Variants of a minibinder against a flavodoxin-like domain-containing protein

The target is a flavodoxin-like domain-containing protein from Eubacteriales.

Target sequence: MNYKVVYFSRTGVSEKVAKKIAEKLDCEVIEITDDMNWKGPIGFVKGGMYATQNKPVNITVHGELAATDELIVVSPVWANRVAPAITVFLEKRDLKTIHLVTTSKGSTINNQSDYKTAHAIIEKDNNETAVITELINLLES

Starting binder sequence: SRLRRQLARLRALERRLLGDPEFRRAVDRERRLFNSGRVSIEQAIEALTRAYMAIIKPRHDDDDDEEVVAALVRIALSFELPQ

Predicted structure:
Amino acid sequence: MNYKVVYFSRTGVSEKVAKKIAEKLDCEVIEITDDMNWKGPIGFVKGGMYATQNKPVNITVHGELAATDELIVVSPVWANRVAPAITVFLEKRDLKTIHLVTTSKGSTINNQSDYKTAHAIIEKDNNETAVITELINLLES
Amino acid sequence: SRLRRQLARLRALERRLLGDPEFRRAVDRERRLFNSGRVSIEQAIEALTRAYMAIIKPRHDDDDDEEVVAALVRIALSFELPQ
């Protein structure tokens, strides 16, 4: 398997998770950025609105992806959705080929069953280590 | 299920926000401005966020930020629904 970890992060939480997963798999990590400003309380609420409306954003993928790559996608949860940049990245992909990892304080996405596997890292549950361990065991079995 | 419990909490929060007379007045003002074309939906949600921070947050500092975002988004997007 040739794994790659792809992530979007507003505050660094998803970035740290993505880098931990990539380190354990000894694979490349690729950042996705967008052209928006999500900073502050107003920015966070706008992000939730964009996510809820499936409003597109312009993205940059900072790396190369081959058709044979198996992807672990890491995203924060905004209003029970993945971030808008991740929605755009996934538009032309079969979600049943994607391992999704979400990061949040307490929220989950509303479509976990659409993915090949979906794993929720939830701060209030203090489950990061357990979720990452379970994911790595799954991928290496 | 966790999602069902989260939705129940979200609906309860939305009702509490709309039950606060001062916050409800802010919502009604922004709906009127939106309906008259004076503000965009983005401008409306910015104003509701400021109203939440000024009116509700001081009395409910422990509200869950993610739930507040979802509730404010639901309130603002309700302005776009036909009546």

All structures and changes in binding reported here are computed predictions, not measurements.

Round 1. Together, Ile45Leu and Leu77Gln are predicted to leave the binder holding the target far less tightly than the starting design, which remains the incumbent. In that design, binder Ile45 on helix 3 rests against target Val45 and Met49, and binder Leu77 on helix 4 lies against target Thr52 and Gln53. The variant cannot be placed reliably on the target. One edit reshapes a hydrophobic side chain and the other introduces a polar amide, so either could spoil the fit against this target helix.

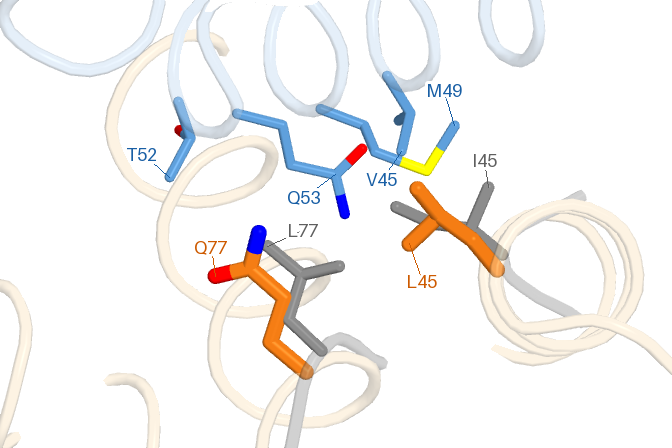
Ile45Leu and Leu77Gln near target Val45, Met49, Thr52 and Gln53, with old side chains in gray, new ones in orange and target residues in blue. Each close-up shows one of several predicted models, with close polar atoms joined by dashes; the description keeps to bonds found in a majority of the models.

Round 2. If Ile45Val and Glu66Asn were made, binding would be expected to suffer severely. Binder Glu66, on helix 4, hydrogen-bonds to the backbone of target Lys105, Gly106 and Ser107, and to the Ser107 side chain. No dependable bound structure emerges for the variant. Asparagine is shorter and uncharged and may be unable to reproduce these bonds, while valine offers less surface to target Val45 and Met49. The effects cannot be separated.

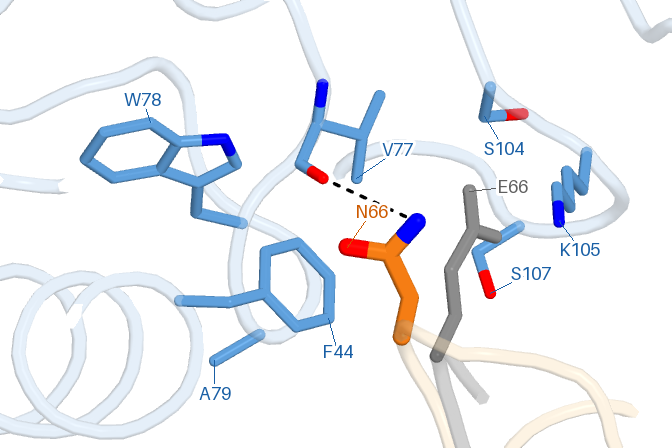
Glu66Asn with nearby target residues, including Trp78, Ser104, Lys105 and Ser107.

Round 3. Given Ile41Val and Leu72Gly, the variant is expected to fall far short of the incumbent in binding the target. Binder Ile41 on helix 3 touches target Met49, and binder Leu72 on helix 4 touches target Val45. The variant's position on the target is uncertain. Both edits remove hydrophobic surface, and glycine also tends to destabilize helices, so poorer packing and a less stable helix 4 are both plausible causes.

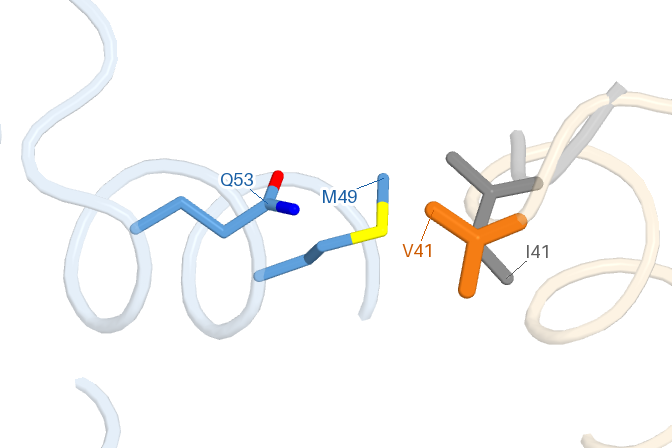
Ile41Val beside target Met49 and Gln53, with the variant laid onto the incumbent's pose.

Round 4. With Val69Gln and Ala70Ile, predicted engagement of the target intensifies greatly, and this variant becomes the incumbent. On helix 4, binder Val69 makes only nonpolar contact, with target Phe44 and Val45. Gln69 lies against target Phe44 and Gly48 and adds hydrogen bonds to the backbone of Phe44 and Ala79. Next to it, Ile70 reaches target Ala79, whereas Ala70 has no lasting contact. Elsewhere, binder Asp65 gains packing against target Lys105, while binder Gln6 loses its packing against target Ser107 and its hydrogen bonds to Thr108. The new backbone bonds and the added hydrophobic contact may both contribute, but this round does not apportion the gain.

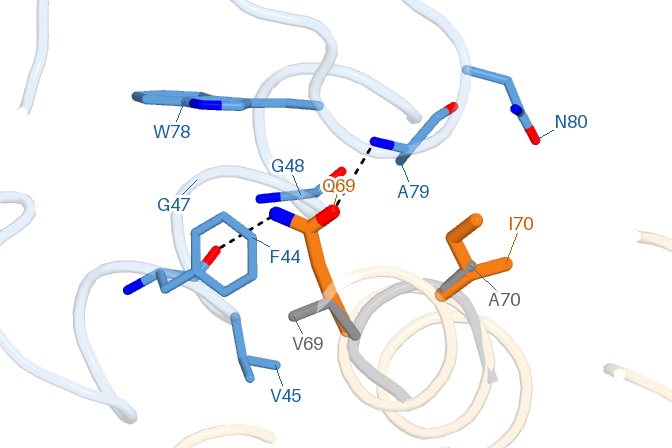
Val69Gln and Ala70Ile among target Phe44, Val45, Gly48, Trp78 and Ala79.

Round 5. It seems from the prediction that Glu46Arg and Gln69Tyr, when placed in the incumbent, are highly unfavorable to binding. Binder Glu46 on helix 3 sits against target Ile42, and in the starting design it also pairs with target Lys46. The variant has no trustworthy placement. Arginine could be repelled by that lysine, and a tyrosine ring may be too bulky for the site where Gln69 bonds to the target backbone.

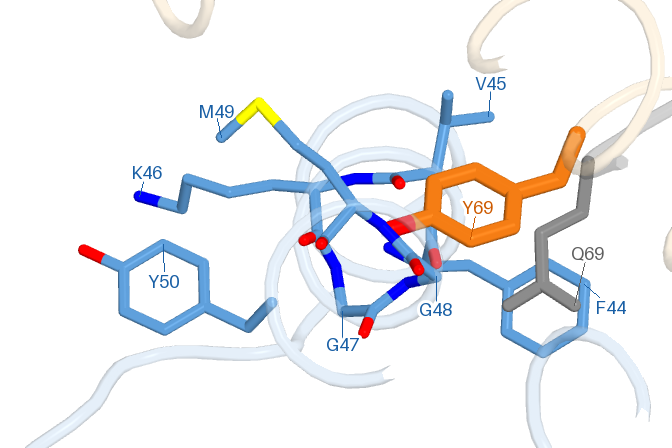
Gln69Tyr beside the target stretch from Phe44 to Tyr50, with the variant laid onto the incumbent's pose.

Round 6. Carrying Ile45Tyr and Val73Ser, the binder forms a modelled interaction with the target that is much weaker than the incumbent's. Binder Val73 on helix 4 covers target Gly48, Met49 and Thr52, and binder Ile45 meets the same methionine from helix 3. How the variant would sit is unresolved. Tyrosine may crowd this patch, while the small, polar serine may leave it poorly covered.

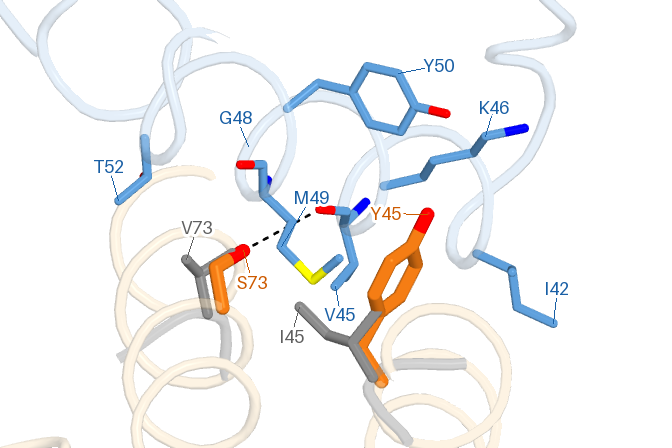
Ile45Tyr and Val73Ser with target residues including Val45, Gly48, Met49 and Thr52.

Round 7. Ile41Leu is predicted to leave the binder holding the target more tightly, and the edit is carried forward. Leucine contacts target Met49 just as isoleucine does, and binder Asp65 loses its packing against target Lys105, so the contacts do not explain the gain. Leucine branches farther from the backbone and generally suits helices better, which could help helix 3 or refine the fit against the methionine.

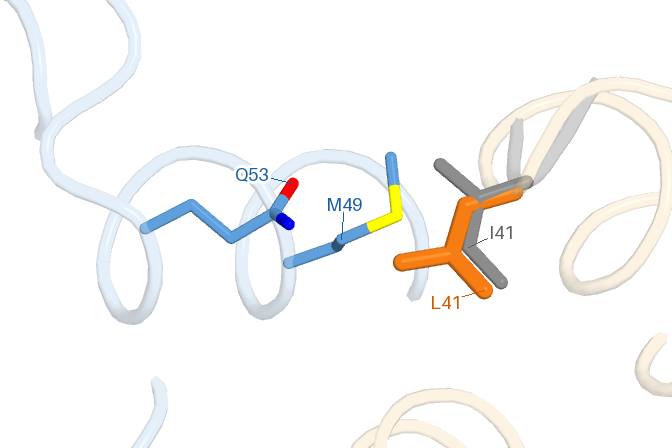
Ile41Leu beside target Met49 and Gln53.

Round 8. If Gln69Ala were made, predicted binding would be badly compromised. In the incumbent, binder Gln69 bonds to the backbone of target Phe44 and Ala79 and nestles against Phe44, Gly48 and Trp78. With alanine the binder adopts a different pose, in which position 69 touches target Ile42 and Val45 instead. A methyl group has neither glutamine's reach nor its hydrogen-bonding groups, and this single edit suggests that Gln69 helps fix the binder's orientation.

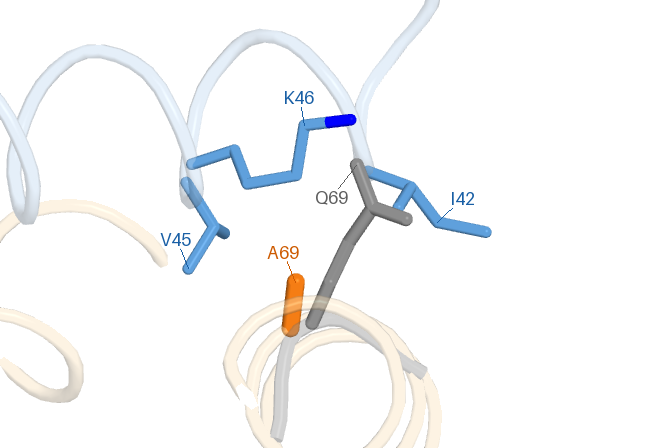
Gln69Ala near target Ile42, Val45 and Lys46, with the incumbent laid onto the variant's pose.

Round 9. Given Arg2His and Thr49Tyr, the variant is expected to trail the incumbent in binding by a wide margin. Binder Arg2 on helix 1 lies against target Ile122 and forms a salt bridge with Asp125. Binder Thr49 on helix 3 fits against target Pro41, Ile42 and Val45. The variant yields no credible complex. Histidine, shorter and mostly neutral, would probably give up the salt bridge, and tyrosine may not fit in the space that threonine occupies.

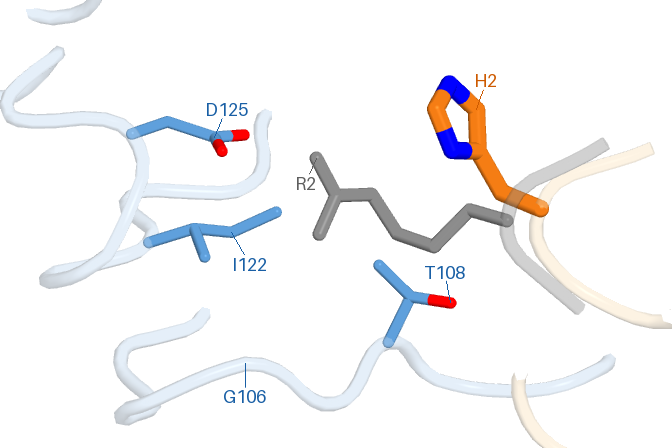
Arg2His near target Gly106, Thr108, Ile122 and Asp125, with the variant laid onto the incumbent's pose.

Round 10. With Gln69Ser and Val73Met, computed engagement of the target wanes sharply. The bound arrangement is too uncertain to assign new contacts. Serine is probably too short to bridge the backbone of target Phe44 and Ala79 as glutamine does. Methionine keeps position 73 hydrophobic, but may be too long where valine sits against target Gly48, Met49 and Thr52.

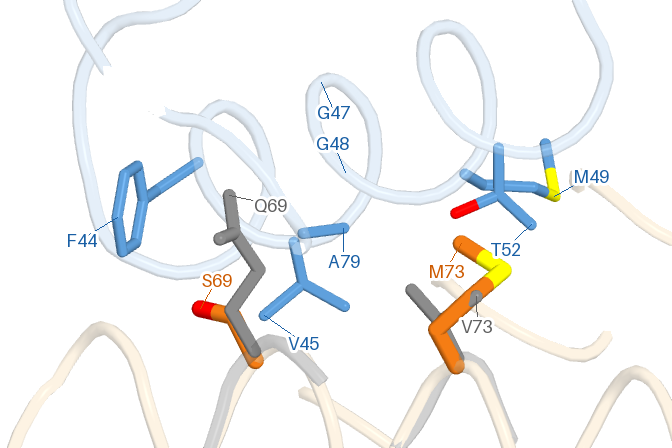
Gln69Ser and Val73Met near target Phe44, Gly48, Met49, Thr52 and Ala79, with the variant laid onto the incumbent's pose.

Round 11. Placed in the incumbent, Glu42Lys and Glu46Asn appear strongly unfavorable to predicted binding. Both of these helix 3 glutamates form salt bridges with target Lys46. Binder Glu42 also pairs with target Lys55, hydrogen-bonds to Tyr50 and lies against Met49. The variant finds no well-defined position on the target. Reversing one charge and removing the other plausibly turns attraction to the target lysines into repulsion, although neither edit is tested alone.

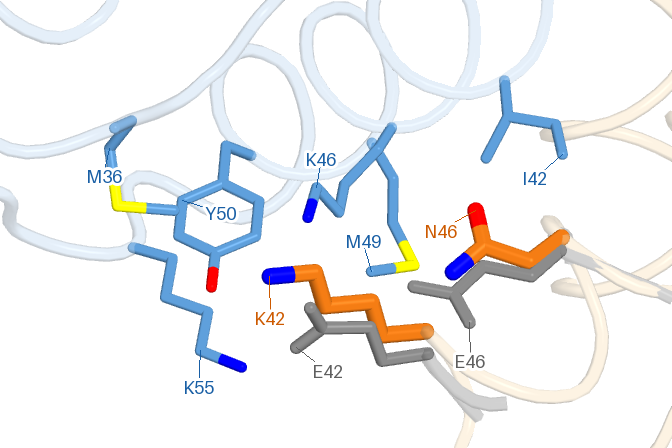
Glu42Lys and Glu46Asn near target Ile42, Lys46, Tyr50 and Lys55, with the variant laid onto the incumbent's pose.

Round 12. Carrying Glu66Tyr, the binder is predicted to interact with the target far more weakly than the incumbent does. No reliable pose is obtained, and here the loss belongs to position 66 alone. The glutamate carboxylate is well suited to accept hydrogen bonds from the backbone of target Lys105, Gly106 and Ser107 and from the Ser107 hydroxyl. A neutral hydroxyl on a large, rigid ring is unlikely to satisfy the same loop.

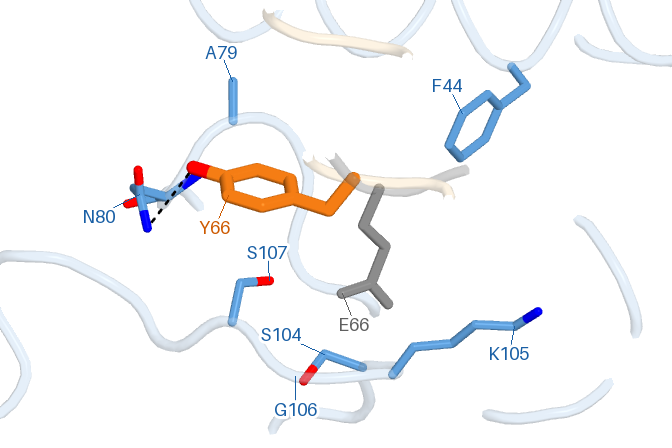
Glu66Tyr with target residues including Ser104, Lys105, Gly106 and Ser107.

Round 13. If Glu42Tyr and Met53Phe were made, binding would be expected to deteriorate greatly. The variant's contacts cannot be established with confidence. Tyrosine lacks the charge with which binder Glu42 pairs with target Lys46 and Lys55. Farther along helix 3, binder Met53 touches target Pro41, and a rigid phenylalanine may adapt less well to that surface. The result fits a preference for an acid at position 42 without proving it.

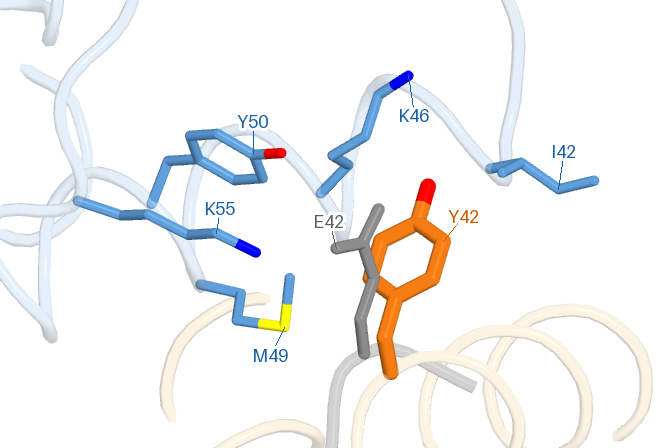
Glu42Tyr with target Ile42, Lys46, Met49, Tyr50 and Lys55.

Round 14. Given Arg50Phe and Gln69Met, the variant is expected to bind far less well than the incumbent. On helix 3, binder Phe50 keeps the contact that arginine makes with target Ile42. Binder Met69 fits among target Phe44, Val45, Gly48, Trp78 and Ala79, but lacks glutamine's bonds to the backbone. Binder Gln6 also loses a hydrogen bond to target Ser107. Packing at position 69 thus seems a poor substitute for hydrogen bonding, though Arg50Phe may share responsibility.

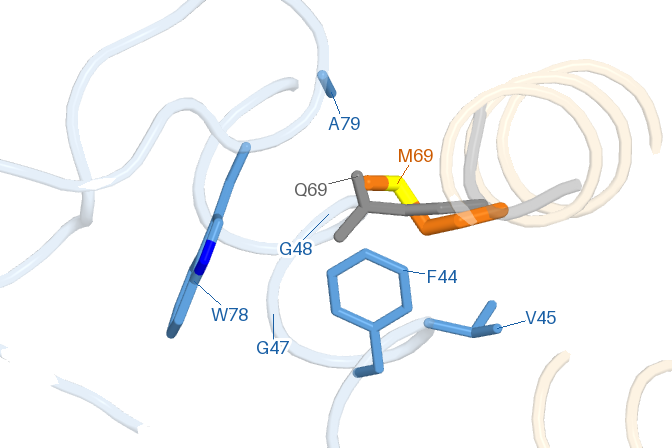
Gln69Met among target Phe44, Val45, Gly48, Trp78 and Ala79.

Round 15. With Glu66Trp, modelled engagement of the target falls steeply. The binder cannot be positioned with any certainty. Tryptophan is larger still than tyrosine, and its indole can donate a hydrogen bond but cannot replace a carboxylate as an acceptor. Both its bulk and its chemistry seem mismatched to the target loop from Lys105 to Ser107.

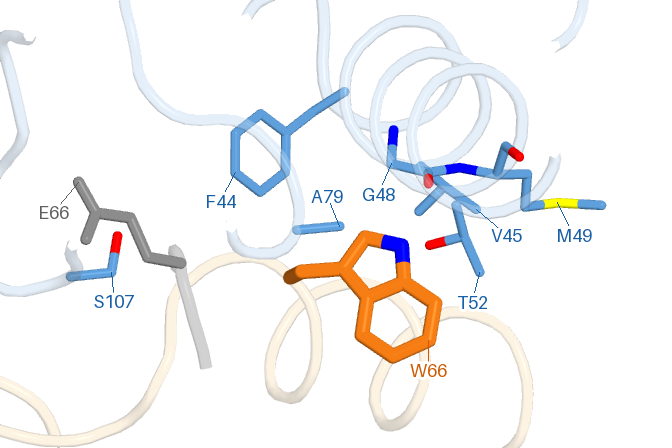
Glu66Trp with target residues including Phe44, Val45, Met49, Ala79 and Ser107.

Round 16. It seems from the prediction that Leu10Val and Asn35Lys, when placed in the incumbent, are favorable to binding, and both are carried forward. Binder position 10 is on helix 1 and position 35 on helix 2. Neither touches the target consistently before or after the edits, so the contacts offer no explanation. An indirect effect on the binder's fold or surface charge is possible, and neither edit can be credited alone.

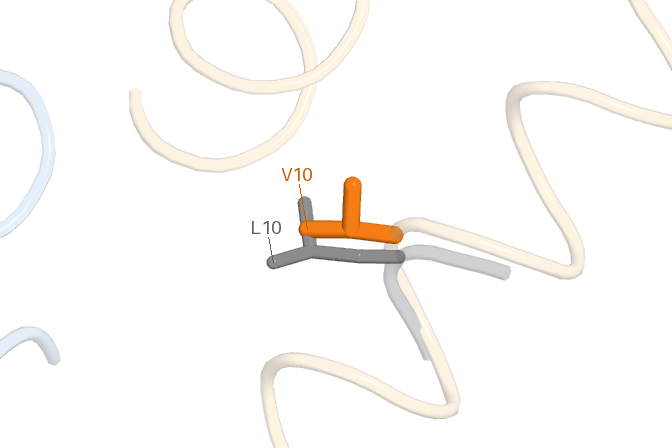
Leu10Val in the binder, with no target residue close enough to be drawn.

Round 17. Carrying Gln69Ser, the binder forms a computed interaction far weaker than the incumbent's. Ser69 touches target Phe44 and Val45, but the backbone hydrogen bonds and the contacts with Gly48 and Trp78 disappear. The salt bridge from binder Glu46 to target Lys46 is also lost, as is the packing of binder Glu42 against target Tyr50 and of binder Glu66 against target Lys105. Polarity alone appears insufficient at position 69, where glutamine's length and amide group probably both matter.

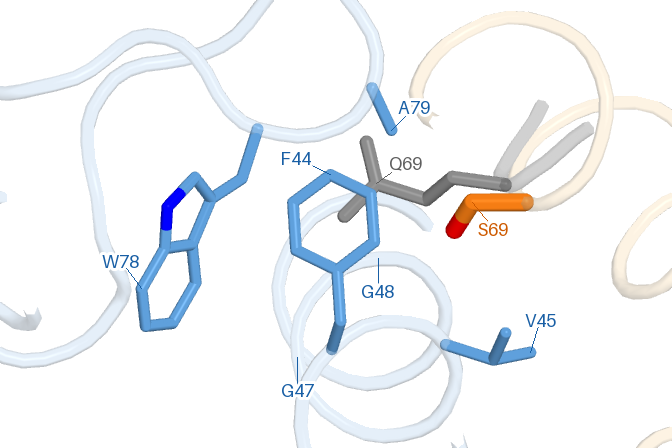
Gln69Ser among target Phe44, Val45, Gly48, Trp78 and Ala79.

Round 18. Glu66Leu is predicted to leave the binder holding the target much less tightly. The variant has no convincing bound pose. Leucine is much closer to glutamate in size than the aromatic replacements are, but its side chain cannot hydrogen-bond to target Lys105, Gly106 or Ser107. This points to loss of the carboxylate, more than added bulk, as the problem shared by the edits at position 66.

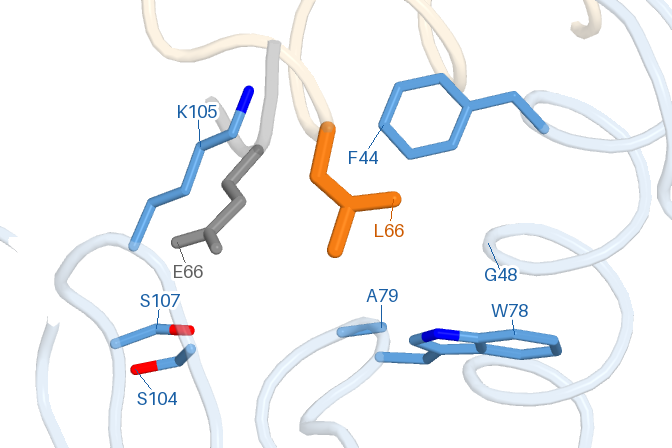
Glu66Leu with target residues including Phe44, Trp78, Ser104, Lys105 and Ser107.

The best design overall is the variant from round 16, which carries Leu10Val, Asn35Lys, Ile41Leu, Val69Gln and Ala70Ile. It is predicted to bind far better than the starting design, and its interface is modelled with confidence.

Final binder sequence: SRLRRQLARVRALERRLLGDPEFRRAVDRERRLFKSGRVSLEQAIEALTRAYMAIIKPRHDDDDDEEVQIALVRIALSFELPQ

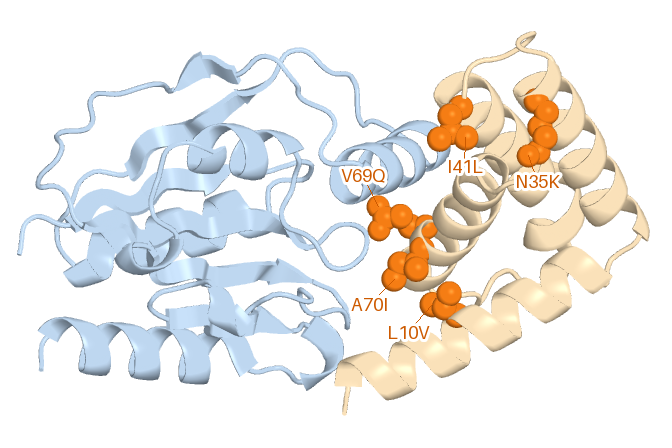
The whole final complex, with the target in pale blue, the binder in pale orange and the side chains that differ from the start as orange spheres.

The predictions most clearly favor a binder whose helix 4 side chains hydrogen-bond to the target's backbone. Glutamate is preferred at binder position 66, facing the target loop from Lys105 to Ser107, and glutamine at position 69, bridging target Phe44 and Ala79. Single edits support both preferences: tyrosine, tryptophan or leucine at 66, and alanine or serine at 69, each bring a large predicted loss.

Around these anchors, the favored design covers the target helix bearing Val45, Met49 and Thr52 with aliphatic side chains, namely binder Leu41, Ile45, Leu72, Val73 and Leu77. It also sets Ile70 against target Ala79 and a compact Thr49 against target Pro41 and Ile42. Its charges complement the target's: binder Glu42 and Glu46 pair with target Lys46, Glu42 also with target Lys55, binder Asp64 and Asp65 with target Lys124 and Lys105 respectively, and binder Arg2 with target Asp125. Among these positions, only the preference for leucine over isoleucine at 41 is isolated; the rest is inferred from paired edits or modelled contacts.

With that caution, the predictions argue against tyrosine at binder positions 45 and 49, glycine or polar residues in the hydrophobic patch, and loss of the acids facing the target lysines. Above all, they argue against trading the hydrogen bonds of Glu66 and Gln69 for side chains that are too short or offer only packing.